Mutating a nanobody against an anti-sigma factor antagonist

The target, an anti-sigma factor antagonist from Alphaproteobacteria: MNMTEEMRGEVLVLRLAEARLDASKAPALREELIRRVEAGHDRIVLDLSATEFMDSSGLGALVSGLKRMGARGTLAIAGAQGAVARLFQLTRMDRVFALHPSTDAALAQFGV

The starting nanobody (VHH): EVQLVESGGGLVQAGGSLRLSCVASGITLEDDVNAWYRQPPGNERDWVATILEDVTVYADSVKGRFTVSRDNAKNTLYLQMNSLEPEDTATYYCWDLLADIWGQGTLVTVSS

Predicted complex (target, then binder):
Amino acid sequence: MNMTEEMRGEVLVLRLAEARLDASKAPALREELIRRVEAGHDRIVLDLSATEFMDSSGLGALVSGLKRMGARGTLAIAGAQGAVARLFQLTRMDRVFALHPSTDAALAQFGV
Amino acid sequence: EVQLVESGGGLVQAGGSLRLSCVASGITLEDDVNAWYRQPPGNERDWVATILEDVTVYADSVKGRFTVSRDNAKNTLYLQMNSLEPEDTATYYCWDLLADIWGQGTLVTVSS
Repeated sequence: MNMTEEMRGEVLVLRLAEARLDASKAPALREELIRRVEAGHDRIVLDLSATEFMDSSGLGALVSGLKRMGARGTLAIAGAQGAVARLFQLTRMDRVFALHPSTDAALAQFGV
Repeated sequence: EVQLVESGGGLVQAGGSLRLSCVASGITLEDDVNAWYRQPPGNERDWVATILEDVTVYADSVKGRFTVSRDNAKNTLYLQMNSLEPEDTATYYCWDLLADIWGQGTLVTVSS
């Protein structure tokens, strides 16, 4: 999985370098998210600015991460654009995930 | 053959309840995004509810009154509608994201 990570205060920033989040990549993303949640990260920003396409498999991976965090955890999505942003809107998953135009904007909401 | 078939619509008095079903064939609903939409007479199709895995989200107009659920073993999507009002009168459609298909619809008429 092409991804970088960085801690900004208590917030873990994950920058995905995958152009497509479909059935071929979703299992790996799910595992990466769950691993970090189980390690105790409850404030995660996932930067999707390099992702050009996502389907229900990709959304399912994000949901799995969110569910594993529990009630007080936050999985913020940053940089979703084009078809990816439209998918969040079409499915109304924009009401489930905190969406931000950039990682910096997401970090500002966490006070970082 | 790939199809979604809604049922359970009918005439109901205001304050009543109905349970709609949507049976999928030729596709699997599990691990996909499914939604209910409705089309009031003379109006556009409006979003009602979305489900992905265990996560559900509702339009503000139905929140607290309607519940979407899915039985993966029966490959069936449900919409439980309580405290029905005349404004809920519409043809109700189920939708599957991955296949991008709609059912034929089931009519719900709520009389005052």

The site was largely helical. One stretch of the target presented Ser56, Leu59, Gly60, Val63, Ser64 and Lys67. Another presented Leu87, Leu90, Thr91, Met93, Arg95 and Val96, with Arg92 in a loop. The starting nanobody met this surface with all three CDRs and with framework residues Trp47 and Asp60. Numbering runs sequentially along each chain and follows no antibody scheme.

All structures and binding outcomes here were computed, and none was measured. Each mutant was built on, and compared with, the incumbent, meaning the best design up to that point.

The first mutant combined D32P in CDR1 with Y58W in CDR2, and was predicted to perform far worse against the target than the incumbent. Binder Asp32 had hydrogen-bonded to target Ser56, and the backbone of binder Tyr58 to target Arg95. Proline restricts a loop and has no polar side chain, but the mutant could not be placed reliably, so the cause remained open.

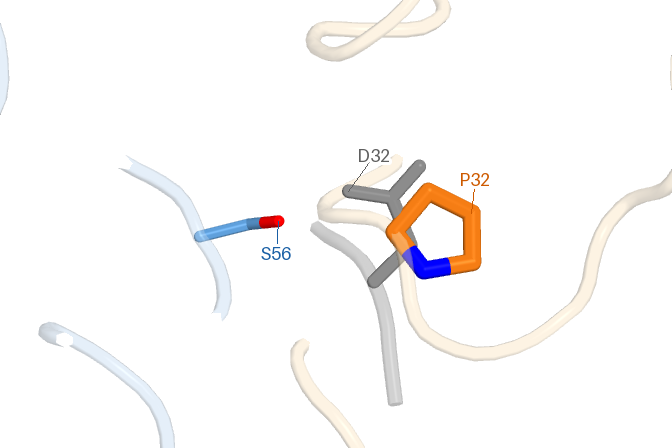
D32P beside target Ser56, with the old side chain in gray, the new one in orange and the target in blue. In every panel, a dashed line is a polar contact in that particular model; the text counts only contacts that most of the models share.

For L52G (CDR2) with L97F (CDR3) versus the incumbent, predicted binding strongly favored the incumbent. Binder Leu52 had rested on target Leu59 and Val63, and binder Leu97 on target Ser56, Leu87 and Thr91. Again no dependable complex emerged. Removing one hydrophobic side chain and enlarging another could each have spoiled the fit.

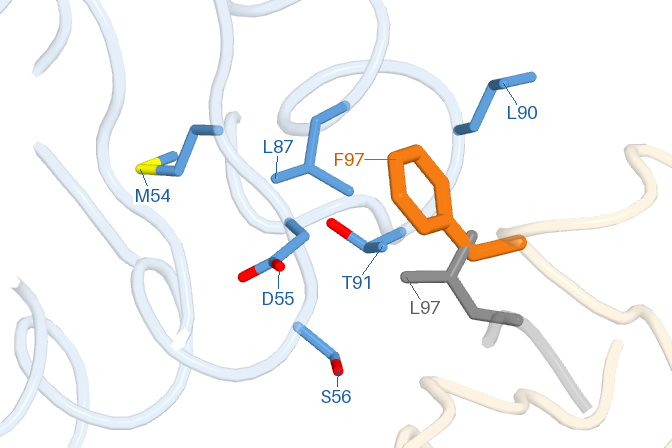
L97F with target Ser56, Leu87, Leu90 and Thr91.

Carrying V33L in CDR1 and Y58W, the nanobody was expected to bind worse than the incumbent. Leu33 kept valine's contact with target Thr91 and also reached Met93, while binder Tyr37 gained a hydrogen bond to the backbone of target Leu90. Trp58, however, only grazed target Arg95, and the backbone hydrogen bond there was gone. That loss may have outweighed the gains.

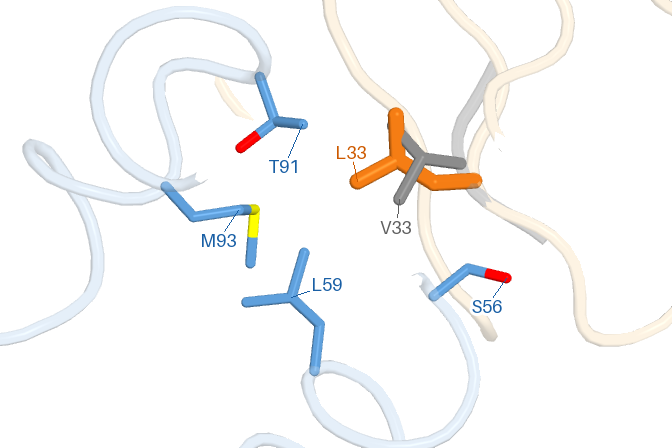
V33L with target Leu59, Thr91 and Met93.

The mutant with D32G and, in CDR2, E53G performed far worse than the incumbent in the prediction. Asp32's hydrogen bond to target Ser56 vanished, as did Glu53's salt bridges to target Arg30 and Lys67, and neither glycine held a lasting contact. Binder Asp54 and Val55 also lost packing on target Lys67 and Val96, respectively, suggesting that the added flexibility had loosened CDR2.

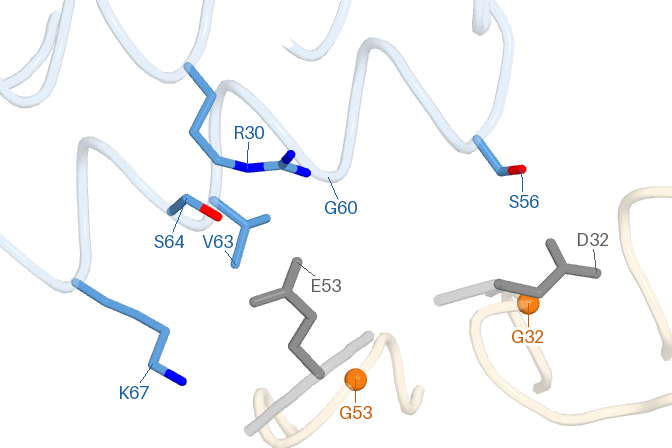
E53G and D32G with target Arg30, Ser56 and Lys67.

With T50S (CDR2) and L98E (CDR3) set against the incumbent, the computed advantage went to the mutant. Ser50 preserved threonine's hydrogen bond to the backbone of target Thr91. Leu98 had made no stable contact, whereas Glu98 lay against target Ser56 and hydrogen-bonded to both the residue and its backbone, despite the like charge of target Asp55 nearby. The binder's Asp31 backbone also bonded to Ser56, while Asp32 let go. The richer polar network was the likeliest benefit, though neither mutation was tested alone. Both were carried forward.

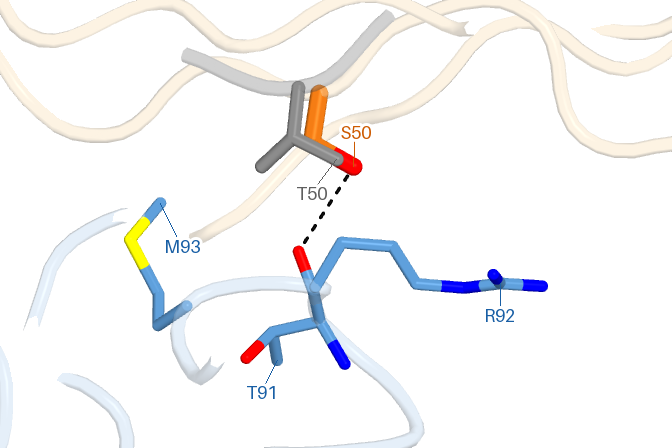
T50S with target Thr91, Arg92 and Met93.

With S50A and V57K, both in CDR2, the nanobody was predicted to bind far worse than the new incumbent. No trustworthy pose was obtained. Alanine lacked the hydroxyl that could bond to the backbone of target Thr91. Lysine put a positive charge where valine had touched target Arg95 and Val96, so repulsion was also plausible.

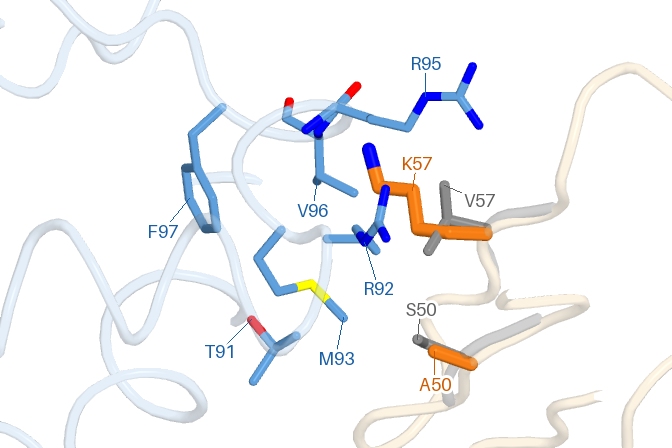
V57K and S50A, laid onto the earlier design's pose, with target Thr91, Arg92, Arg95 and Val96.

The V55I and A59E mutant, also altered only in CDR2, was modelled as performing on par with the incumbent, which stayed. Ile55 kept valine's packing on target Val63 and Val96 and added Lys67, so there seemed to be room for a slightly larger branched side chain. Binder Glu59, like the alanine before it, only brushed target Arg95 and formed no salt bridge.

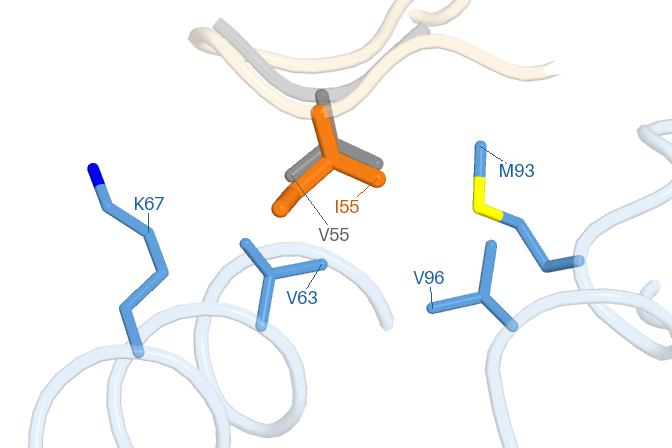
V55I with target Val63, Lys67 and Val96.

Between L52K with E98Q and the incumbent, predicted binding favored the incumbent. Lys52 hydrogen-bonded to target Ser56 but gave up leucine's packing on Leu59 and Val63. Gln98 escaped the repulsion from target Asp55 and still touched Ser56, but without glutamate's hydrogen bonds. The new bonds from lysine apparently did not repay these losses.

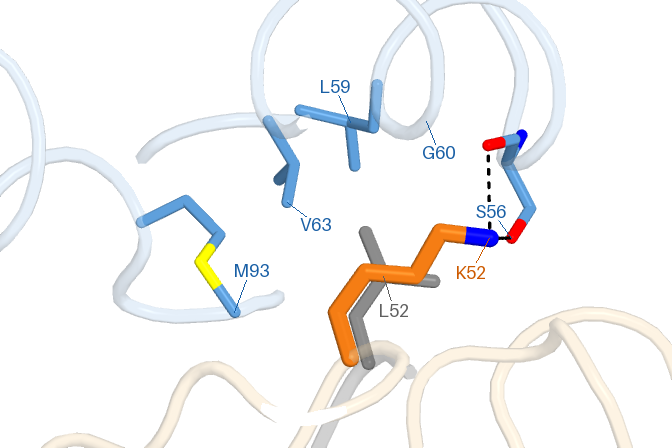
L52K with target Ser56, Leu59 and Val63.

Bearing D32F and L52M, the nanobody was computed to bind far worse than the incumbent. Phe32 pressed on target Ser56, which Asp32 had only skimmed, and Met52 added target Gly60 to leucine's contacts. Elsewhere, the binder's Asp31 backbone lost its bond to Ser56, and binder Trp95 came away from target Leu90. The bulky ring may have crowded a polar spot, though methionine could have shared the blame.

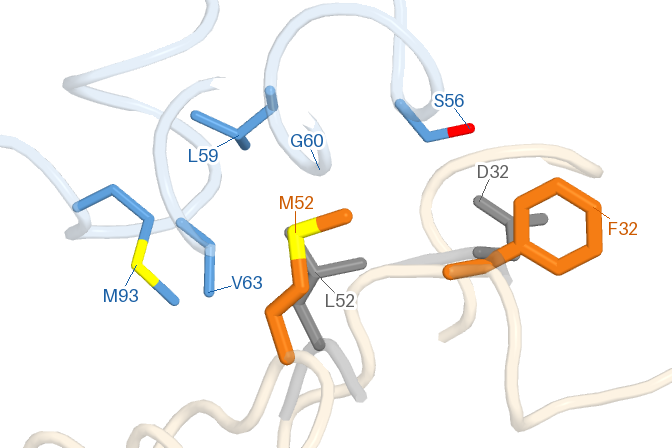
L52M and D32F with target Ser56, Leu59, Gly60 and Val63.

The CDR1 mutant D31L with V33Y was expected to perform far worse than the incumbent. Leu31 lost aspartate's backbone bond to target Ser56. Tyr33 kept the packing on target Thr91, reached Met93 and hydrogen-bonded to the Thr91 backbone. Binder Ser50 lost its own bond to that backbone, and binder Leu97 left target Leu87 and Thr91. Tyrosine seemed to have gained its contacts by displacing its neighbors.

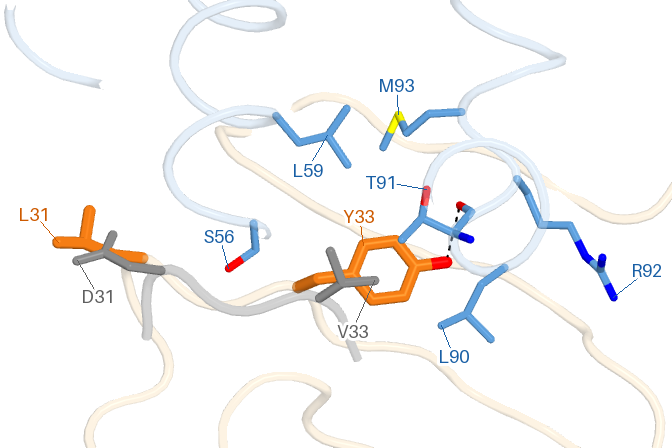
V33Y and D31L with target Ser56, Thr91 and Met93.

Comparing D32G plus V55K with the incumbent gave the incumbent a large predicted advantage. Gly32 remained marginal at target Ser56, but the backbone bond from binder Asp31 disappeared. Lys55 kept target Val96 and lost Val63, while binder Leu52 picked up target Gly60. A looser CDR1 and a charge on a hydrophobic patch were both reasonable explanations.

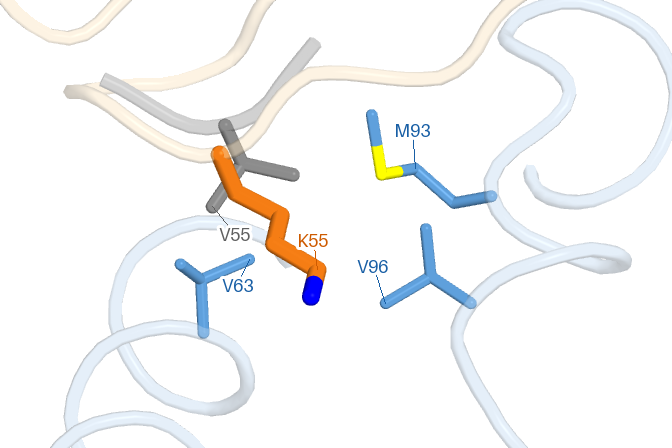
V55K with target Val63, Met93 and Val96.

Carrying S50A and V57L, the nanobody bound far worse than the incumbent in the model. Ala50 lost the bond to the backbone of target Thr91 and scarcely reached Met93. Leu57 kept target Val96 but exchanged Arg95 for Val63 and Met93. Binder Leu52 and Trp95 gained some packing, yet binder Val55 left Val96, and both the Tyr58 backbone bond and the Asp60 salt bridge to target Arg95 broke. The nanobody appeared to have shifted away from that arginine.

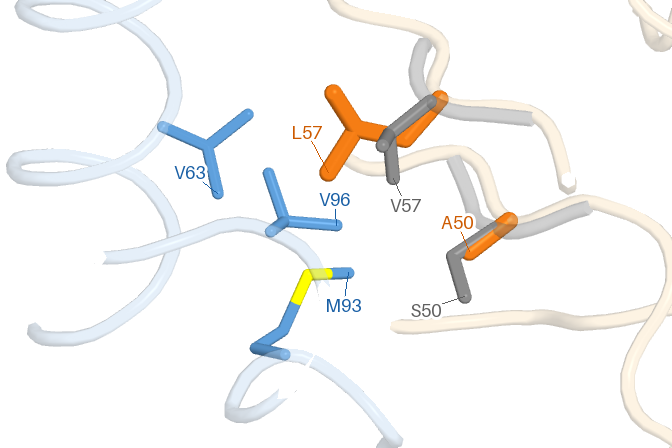
V57L and S50A, with the old binder laid onto the new pose, near target Val63, Met93 and Val96.

The CDR3 mutant L97F with E98Y was predicted to fare worse against the target than the incumbent. Phe97 touched target Leu87 and Thr91 just as leucine had, while Tyr98 found no regular partner and gave up glutamate's bonds to target Ser56. Binder Asp32 regained a bond to Ser56, but binder Trp95 lost target Leu90. The rings seemed to add bulk without useful contact.

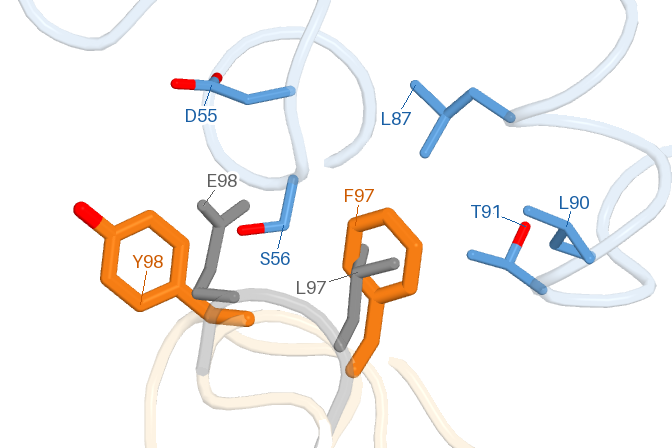
L97F and E98Y with target Asp55, Ser56, Leu87 and Thr91.

For D32S with E53L versus the incumbent, the predicted binding advantage lay with the mutant. Glu53 by now only skirted target Arg30, Gly60 and Val63, whereas Leu53 settled onto Gly60 and Val63. Glycine leaves an exposed patch on a helix that a nonpolar side chain can cover, which may explain the gain. Ser32 stayed peripheral, the backbone bond to target Ser56 passed from binder Asp31 to Val33, and binder Leu97 lost target Thr91. Both mutations were kept, with their separate shares unknown.

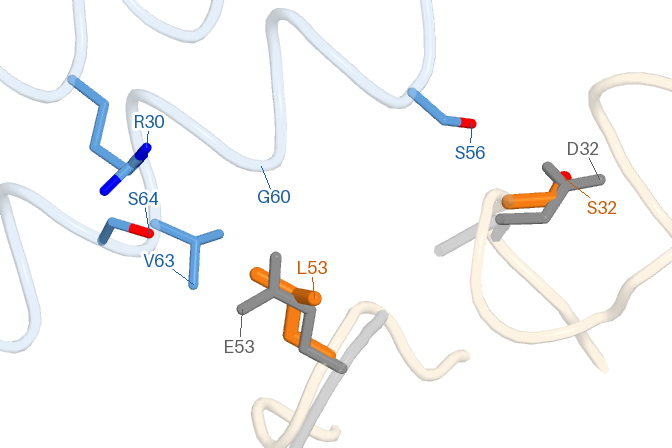
E53L and D32S with target Arg30, Ser56, Gly60 and Val63.

With L52N and, in CDR3, W95V, the nanobody was expected to bind far worse than the incumbent. Binder Leu52 had covered target Leu59 and Val63, and binder Trp95 had covered target Leu90. The mutant had no reliable placement to inspect, but making one side chain polar and shrinking the other presumably removed too much hydrophobic contact.

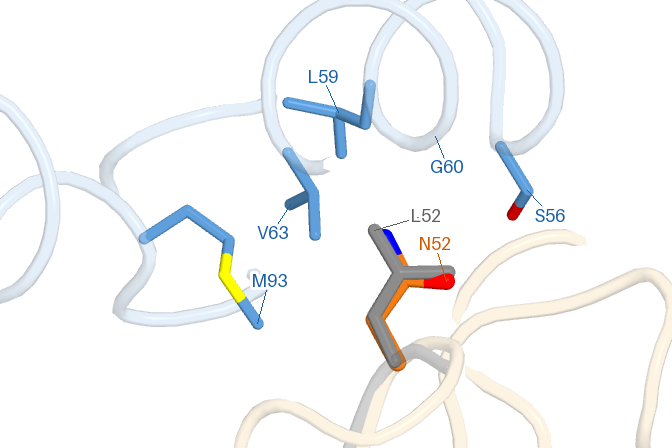
L52N, laid onto the earlier design's pose, with target Leu59, Gly60 and Val63.

The V57W and E98N mutant performed better than the incumbent in the prediction. In the incumbent, Val57 had packed only on target Arg92. Trp57 spread across Arg92, Met93, Arg95 and Val96 and hydrogen-bonded to the backbone of Thr91 and Arg92, as suits a broad ring with a polar NH. Asn98 kept a bond to target Ser56 without placing a negative charge near Asp55. The backbone bond to Ser56 returned from binder Val33 to Asp31. Binder Ser50 lost its bond to Thr91 and Leu53 lost target Val63, evidently affordable losses. Either mutation could have helped, and both were carried forward.

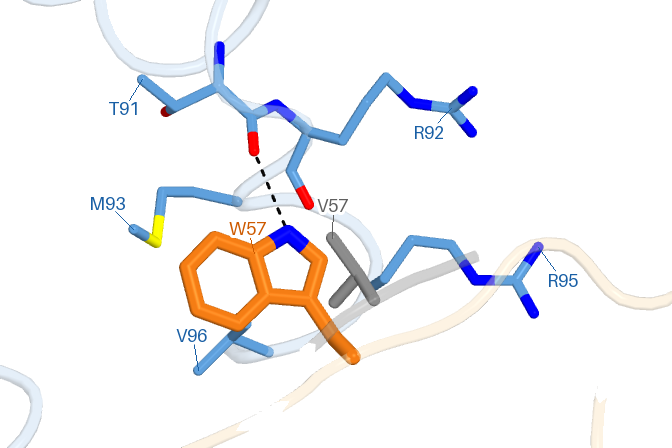
V57W with target Thr91, Arg92, Met93, Arg95 and Val96.

L53I with Y58R versus the incumbent was a tie in computed binding, and the incumbent stayed. Ile53 covered target Gly60 as leucine had. Arg58 retained the hydrogen bond to target Arg95, which came from the binder's backbone and so could survive a very different side chain, although it had not survived in the V33L and Y58W mutant.

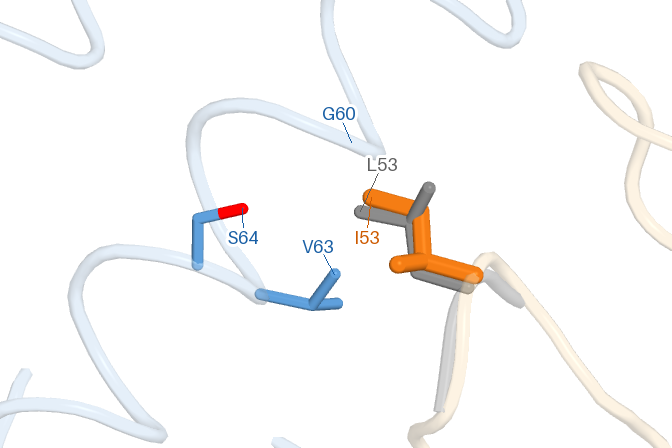
L53I with target Gly60, Val63 and Ser64.

Carrying W57V and N98S, the nanobody was predicted to bind far worse than the incumbent. Val57 touched only target Arg95, while Ser98 still hydrogen-bonded to target Ser56. Binder Ser50 recovered its bond to target Thr91, and binder Leu53 and Val55 regained target Val63 and Val96, respectively, without making up the deficit. Since position 98 kept its bond, losing tryptophan was the more likely cause.

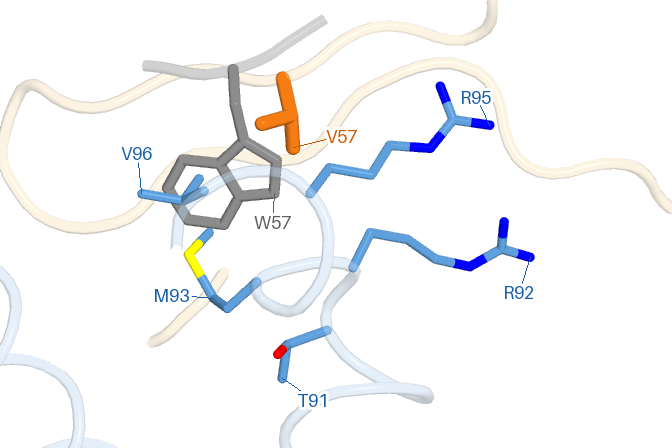
W57V with target Thr91, Arg92, Met93, Arg95 and Val96.

The best design overall carried D32S, T50S, E53L, V57W and L98N relative to the start. It was predicted to bind far better than the starting nanobody, with a confidently modelled interface.

Its sequence: EVQLVESGGGLVQAGGSLRLSCVASGITLEDSVNAWYRQPPGNERDWVASILLDVTWYADSVKGRFTVSRDNAKNTLYLQMNSLEPEDTATYYCWDLNADIWGQGTLVTVSS

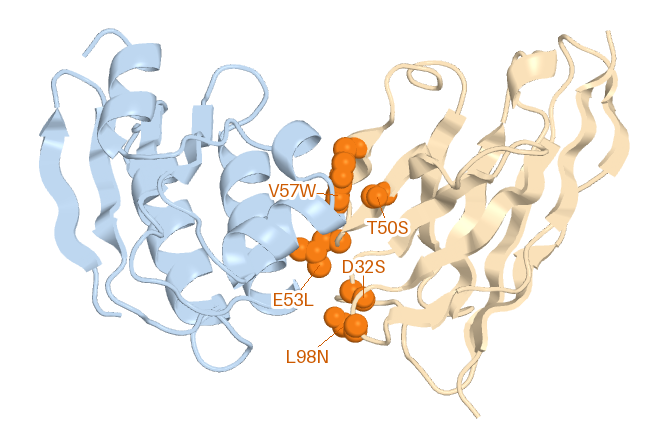
The whole final complex, with the target in pale blue, the binder in pale orange and the side chains that differ from the start as orange spheres.

Overall, the predictions favored nonpolar cover for the target's helices with polar anchors around it. On the binder, that meant leucine at 52 against target Leu59, Gly60 and Val63, leucine or isoleucine at 53 over Gly60, and valine or isoleucine at 55 against Val63 and Lys67. Tryptophan at 57 made the broadest contact, spanning target Thr91 to Val96. Binder Val33, Trp95 and Leu97 covered target Thr91, Leu90 and Leu87, and binder Trp47 lay against Arg92 and Arg95.

Among polar contacts, the favored design engaged target Ser56 through the Asp31 backbone and a small, neutral asparagine at 98. It held target Lys67 with Asp54, and target Arg95 with Asp60 and the backbone at 58. Serine suited positions 32 and 50.

The predictions disfavored mutants with any tested replacement of Leu52, lysine at 55 or 57, leucine at 57, alanine at 50, glycine at 53, or glycine, proline or phenylalanine at 32. The same held for larger residues at 33 or 97, tryptophan at 58, and glutamine or tyrosine at 98. Because mutations came in pairs, these cautions applied most firmly to the combinations tested.